# Substitutions in a minibinder against RsmD

A loop tyrosine, following an aspartate and two prolines, marks the binding site on this Bacteroidota 16S rRNA (guanine(966)-N(2))-methyltransferase, RsmD. A 68-residue minibinder was varied against it. All structures and binding outcomes came from prediction, and none was measured.

Target sequence: MRIISGKFGGRRLTPPGKIPARPTTDKAKEALFNILVNRYDLAGLQVLDLFAGTGNISFEFISRGCPGVVAVERNFSSVSFMNQVKEELQVSELQVVRADVFRFLKTDTGRYDLIFADPPYDLHNFTDIVYTVFERKMLKKNGCLIVEHSNLVNTGNLPGFREKRQYGQSGFSFFEDASEDHVQDHE

Starting binder: QPDRRLSEEQRARIRRYYEEARRLYREMGPEILNSPEFNRFAWYVHNLWKEGYLSEEELRELYREFVQ

Structure prediction before any mutation:
Amino acid sequence: MRIISGKFGGRRLTPPGKIPARPTTDKAKEALFNILVNRYDLAGLQVLDLFAGTGNISFEFISRGCPGVVAVERNFSSVSFMNQVKEELQVSELQVVRADVFRFLKTDTGRYDLIFADPPYDLHNFTDIVYTVFERKMLKKNGCLIVEHSNLVNTGNLPGFREKRQYGQSGFSFFEDASEDHVQDHE
Amino acid sequence: QPDRRLSEEQRARIRRYYEEARRLYREMGPEILNSPEFNRFAWYVHNLWKEGYLSEEELRELYREFVQ
Repeated sequence: MRIISGKFGGRRLTPPGKIPARPTTDKAKEALFNILVNRYDLAGLQVLDLFAGTGNISFEFISRGCPGVVAVERNFSSVSFMNQVKEELQVSELQVVRADVFRFLKTDTGRYDLIFADPPYDLHNFTDIVYTVFERKMLKKNGCLIVEHSNLVNTGNLPGFREKRQYGQSGFSFFEDASEDHVQDHE
Repeated sequence: QPDRRLSEEQRARIRRYYEEARRLYREMGPEILNSPEFNRFAWYVHNLWKEGYLSEEELRELYREFVQ
């Protein structure tokens, strides 16, 4: 995987038994972060990265100045790699949590400006993530849940849906808990 | 070419999910694209592609019957 921009931009991170991320994956990540920097000051955000893998998204946030990232991953080798990179880069901004994401979501007490999820499974698991995040009030005011999925997956009927953006084979769906922040909707 | 080799378990799961999604597509048409069965298939192969187990060409081939 490659960090695209920020203080670690251009650095390649190669997990054991993995090959560097493909150009289309890098392009999808670049497109996602172009959206995010236009909407947020990343230096002010608390971020949760669900199904973090080897930290592709987590390290990009940190490289771009995000002061706090919690990365949740159950796979030991992926967690070990993230911790190795955390030490090599000396980034205390990253907290790596080895856990099942669904159990983490039921017990976590944190509140986040952005929650990113790249679930390895079907829409059923995706729906549970969206439902739990809203039920547990895990987003801060004006916070956003972002889910990466196949471009062919439709998400427009899910609660809190705002938009879907697509880049190559990847789709990113944006969800907001809008129940508390509708003052600007007055005509 | 993919950067990594699929295991026997991964190949069997692709086949199982693909055949289930394909069967439902023949029965229901494009409505399957919102179903749990299609999403399970689509997300599994999407993640395999992201991790380097599938080329973009192989991923597009797996999706070909579902894209109209």

## Design 1

S to K at loop position 55 and L to F at position 59 in helix 4 decreased predicted affinity. Binder S55 had grazed target R22, and L59 had rested against target Q169. Charge repulsion or crowding may have contributed, but the variant could not be placed reliably.

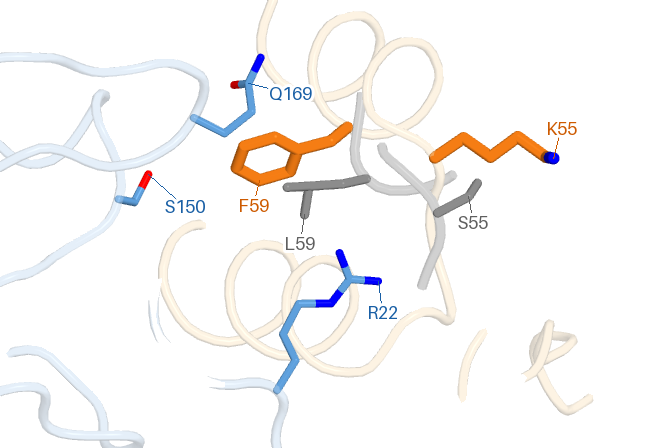
S55K and L59F near target R22, S150 and Q169, with old side chains gray, new ones orange and target residues blue. Each close-up shows one of several predicted models, with close polar atoms joined by dashes; the discussion ignores those that don't recur across predictions.

## Design 2

R to K at loop position 4 and N to A at position 47 in helix 3 were together predicted to be neutral. The binder lost its hydrogen bonds to the backbone of target G17 and P119, and neither new residue made a stable contact. Binder P36 gained packing against target L123, possibly compensating.

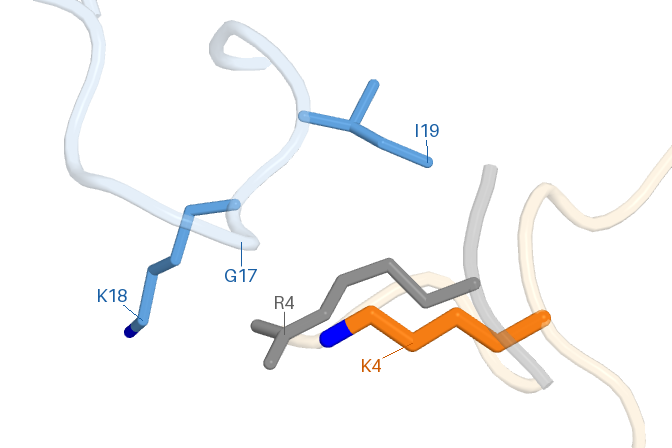
R4K beside target G17, K18 and I19.

## Design 3

N to K at position 34 in helix 2 and N to F at position 47 left predicted affinity essentially unchanged. Hydrogen bonds to target N154 and the P119 backbone were lost, while binder F47 packed against target Y121. New hydrogen bonds from binder R13, W43 and H46 may have offset the losses.

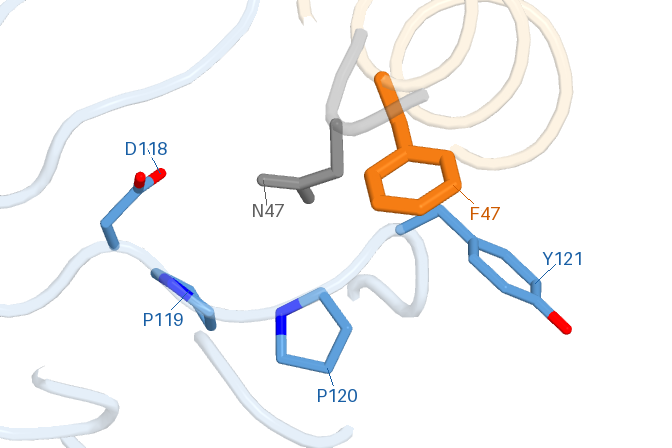
N47F with target D118, P119, P120 and Y121.

## Design 4

The predicted effect of N to A at position 39 in helix 3 and Y to H at position 63 in helix 4 was about neutral. Binder N39 had contacted target L123, while Y63 had hydrogen-bonded to target S150 and lain against L152. The variant's pose was uncertain, so this was weak evidence that either residue was dispensable.

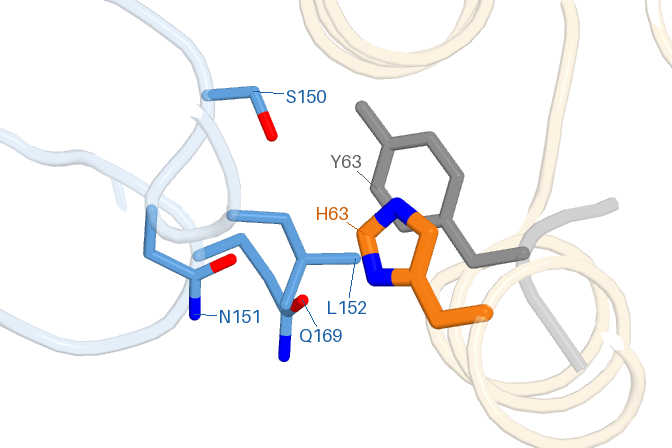
Y63H with target S150, N151, L152 and Q169.

## Design 5

With Q to M at position 10 in helix 1 and H to W at position 46 in helix 3, predicted affinity increased. Binder H46 had packed against target H149, S150 and S170. The larger tryptophan kept these contacts, reached E148 and Q169, and hydrogen-bonded to S170 and the Q169 backbone. Binder M10 only brushed target Y121, making W46 the likelier contributor, although it was not tested alone. Both substitutions were carried forward.

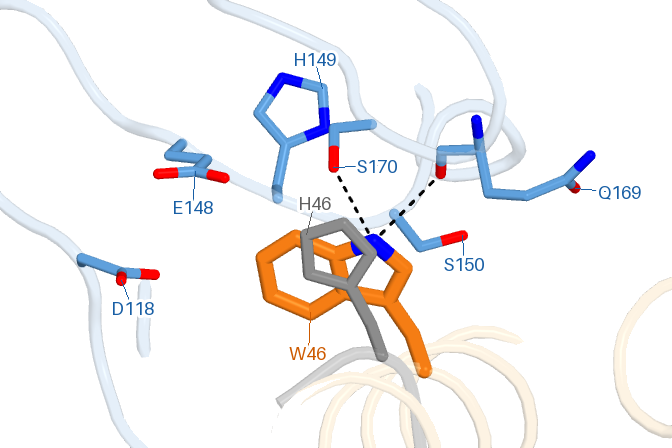
H46W with target D118, E148, H149, S150, Q169 and S170.

## Design 6

N to K at position 34 and W to F at position 43 in helix 3 outperformed the best design so far in silico, and both were kept. Binder F43 retained packing against target P119, F126 and H149 but no longer reached V153. K34 gave up the hydrogen bond to target N154, while binder N39 gained one to that residue's backbone. The smaller ring may have let helix 3 seat better, but neither substitution was isolated.

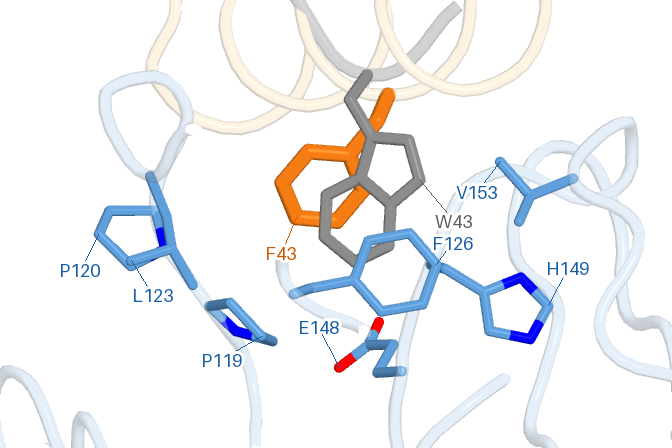
W43F with target P119, P120, L123, F126, E148, H149 and V153.

## Design 7

D to N at loop position 3 and Y to L at position 44 in helix 3 had a negative predicted effect. Binder position 3 lost contact with target I19, and binder W49 with target T24, although E56 gained a hydrogen bond to target Q169. L44 still met target Y121, perhaps less favorably than an aromatic ring had.

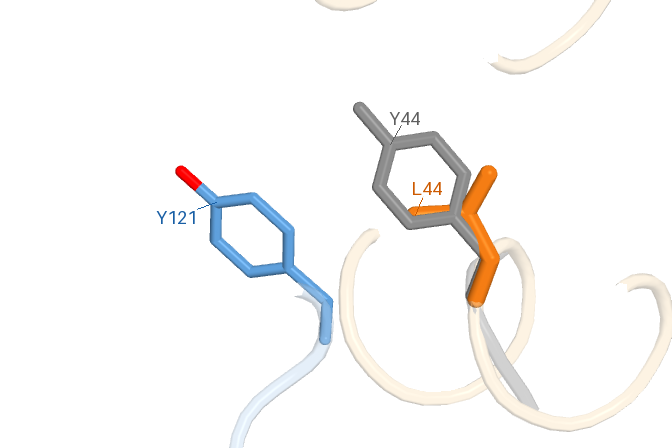
Y44L beside target Y121.

## Design 8

Predicted affinity decreased sharply with E to R at position 56 and L to I at position 59, both in helix 4. Binder E56 had lightly touched target R22, T24 and Q169, and L59 had packed against Q169. No dependable pose emerged. A positive charge near R22 or an altered shape against Q169 could have been responsible, as in design 1.

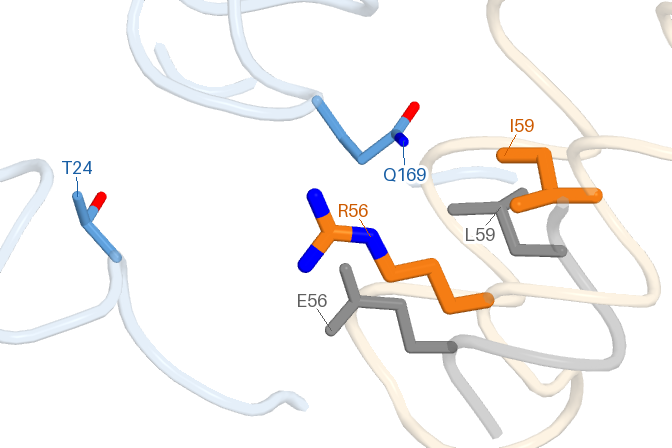
E56R and L59I with target T24 and Q169.

## Design 9

N to K at position 39 was predicted to be strongly deleterious. In the best design so far, this asparagine lay against target V153 and hydrogen-bonded to the N154 backbone. A long, charged lysine probably suited that close approach poorly, though its placement was unresolved.

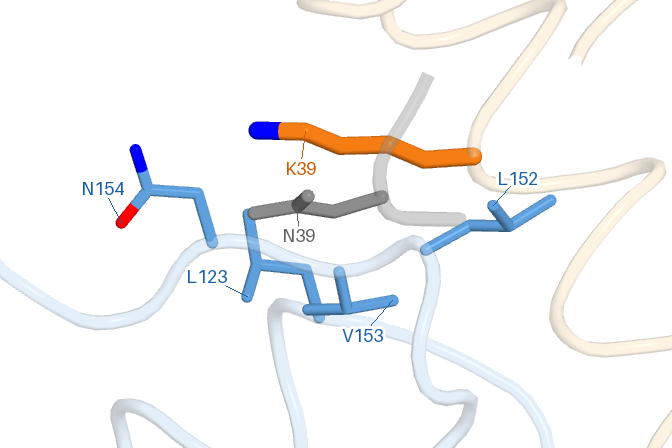
N39K with target L123, L152, V153 and N154.

## Design 10

Y to E at position 44 and W to F at position 49, both in helix 3, underperformed by a wide margin in silico. Binder Y44 had packed against target Y121, and W49 against target R22, T24 and Q169. Both substitutions reduced aromatic surface, a plausible cost, but their effects could not be separated and the pose was unreliable.

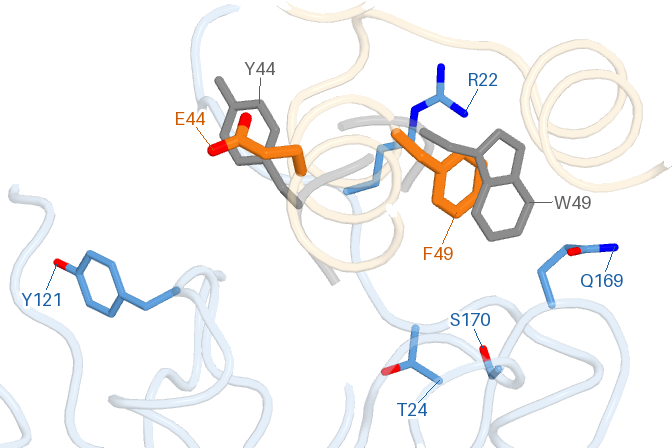
Y44E and W49F with target R22, T24, Y121, Q169 and S170.

## Design 11

Y to F at loop position 53 was predicted to be neutral and was not kept. The binder's ring went from grazing target Y121 to packing against it, while binder L54 lost a backbone hydrogen bond to target R22. The hydroxyl appeared to matter little.

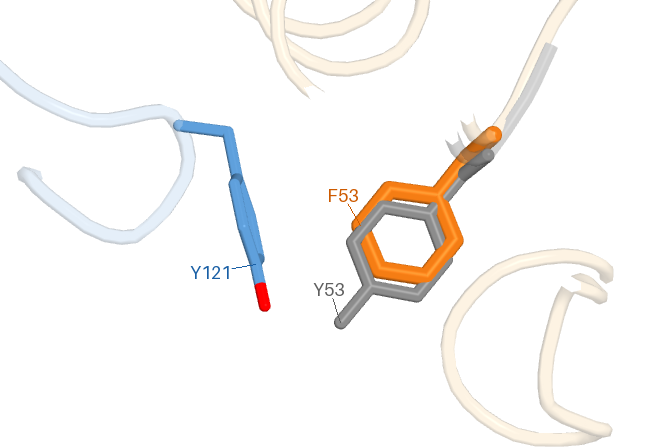
Y53F beside target Y121.

## Design 12

W to R at position 46 caused a large decrease in predicted affinity, and no convincing pose was found. The tryptophan had covered target E148 to S150, Q169 and S170. Arginine could in principle pair with E148, but this surface apparently preferred a broad, rigid ring to a flexible, charged chain.

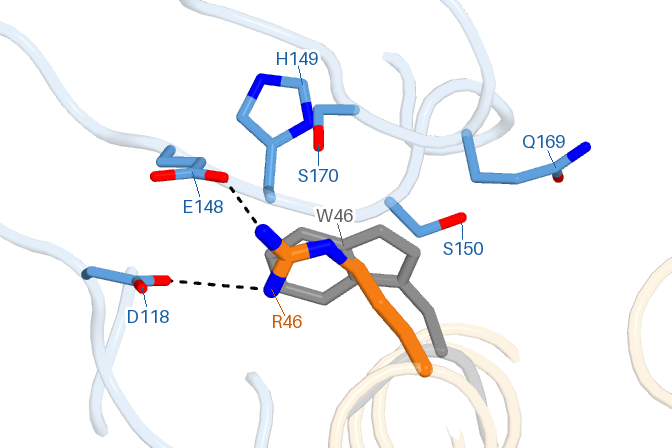
W46R with target D118, E148, H149, S150, Q169 and S170.

## Design 13

For F to Y at position 38 in helix 3, the predicted effect was strongly negative. Binder F38 had rested against target L152. The added hydroxyl may have been crowded or buried without a partner, but the variant's geometry was too uncertain to tell.

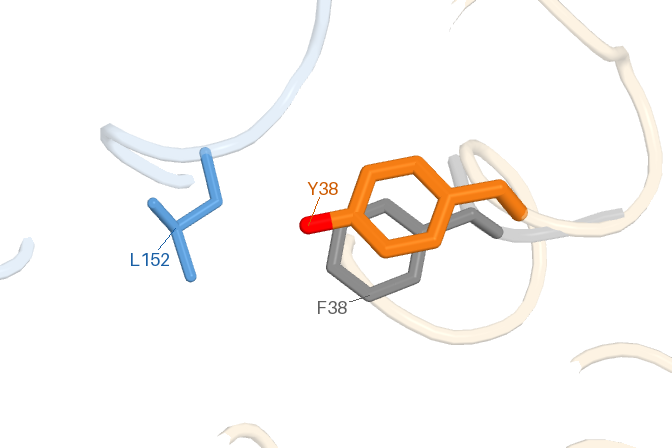
F38Y beside target L152.

## Design 14

K to P at position 50 in helix 3 greatly decreased predicted affinity. Binder K50 had formed salt bridges with target D118 and E148. Proline removed the charge and, lacking a backbone NH, may also have distorted the helix. The variant had no reliable placement.

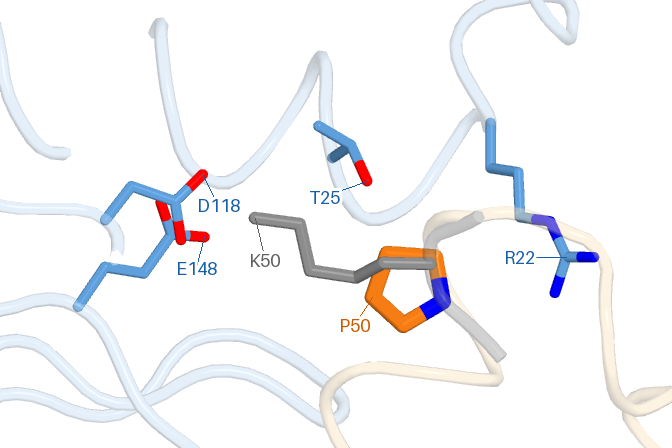
K50P, laid onto the earlier design's pose, with target R22, T25, D118 and E148.

## Design 15

N to I at position 39 underperformed in silico. Isoleucine packed against target L123 and V153 but could not hydrogen-bond to the N154 backbone, and binder E51 lost contact with target Y121. Alongside design 9, this suggested that a compact polar side chain fitted best here, although the alanine in design 4 was inconclusive.

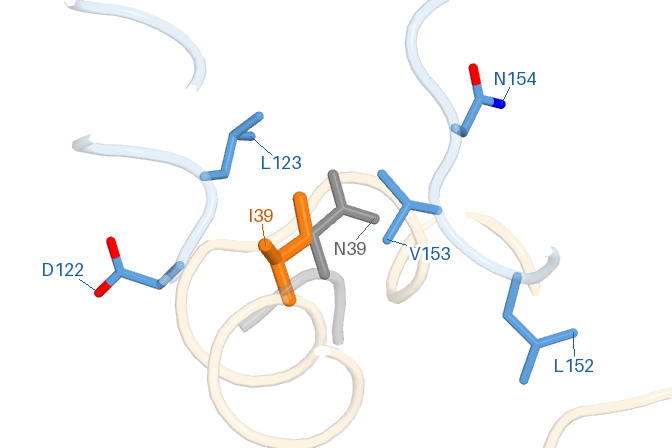
N39I with target D122, L123, L152, V153 and N154.

## Design 16

N to A at position 47, this time alone, was predicted to be highly beneficial and was kept. Alanine gave up the hydrogen bond to the target P119 backbone and packing against P120, but still met Y121. Binder D3 gained a salt bridge with target R22, and binder R4 and E51 packed against target P20 and P120, respectively. Binder W49 and L54 lost contacts with target T24 and R22, respectively.

A small, helix-favoring residue may have allowed the binder to settle differently. The predicted benefit apparently depended on context, since design 2 had paired this substitution with R4K and lacked the changes from designs 5 and 6.

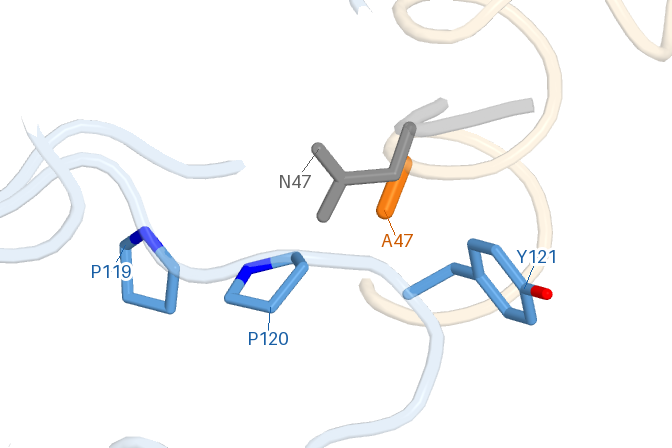
N47A with target P119, P120 and Y121.

## Final design

Design 16 was the best overall, carrying Q10M, N34K, W43F, H46W and N47A. It far outperformed the starting binder in silico, and its interface was predicted with confidence.

Final binder: QPDRRLSEEMRARIRRYYEEARRLYREMGPEILKSPEFNRFAFYVWALWKEGYLSEEELRELYREFVQ

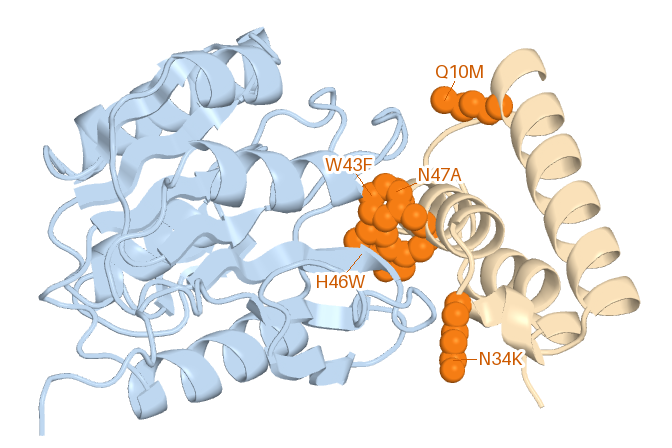
The final complex, with the target pale blue, the binder pale orange and side chains that differ from the start as orange spheres.

## What the predictions favor

The predictions favored an interface carried by binder helix 3. It placed tryptophan at position 46 across target E148 to S150, Q169 and S170, lysine at 50 against target D118 and E148, and phenylalanine at 38 against target L152. Asparagine at 39 supplied a hydrogen bond to the target N154 backbone, and phenylalanine at 43, introduced together with K34, met target P119, P120, F126 and H149.

Around target Y121, the preferred arrangement was a small alanine at binder position 47, accompanied by M10, Y44, L48, E51 and an aromatic ring at 53. Paired substitutions gave more tentative support for keeping binder D3 near target R22, and W49, E56 and L59 against target Q169.

The substitutions to avoid, by prediction, were arginine at binder position 46, proline at 50, tyrosine at 38, and lysine or isoleucine at 39. Pairs that replaced Y44, or that altered L59 while adding a positive charge at 55 or 56, were also disfavored.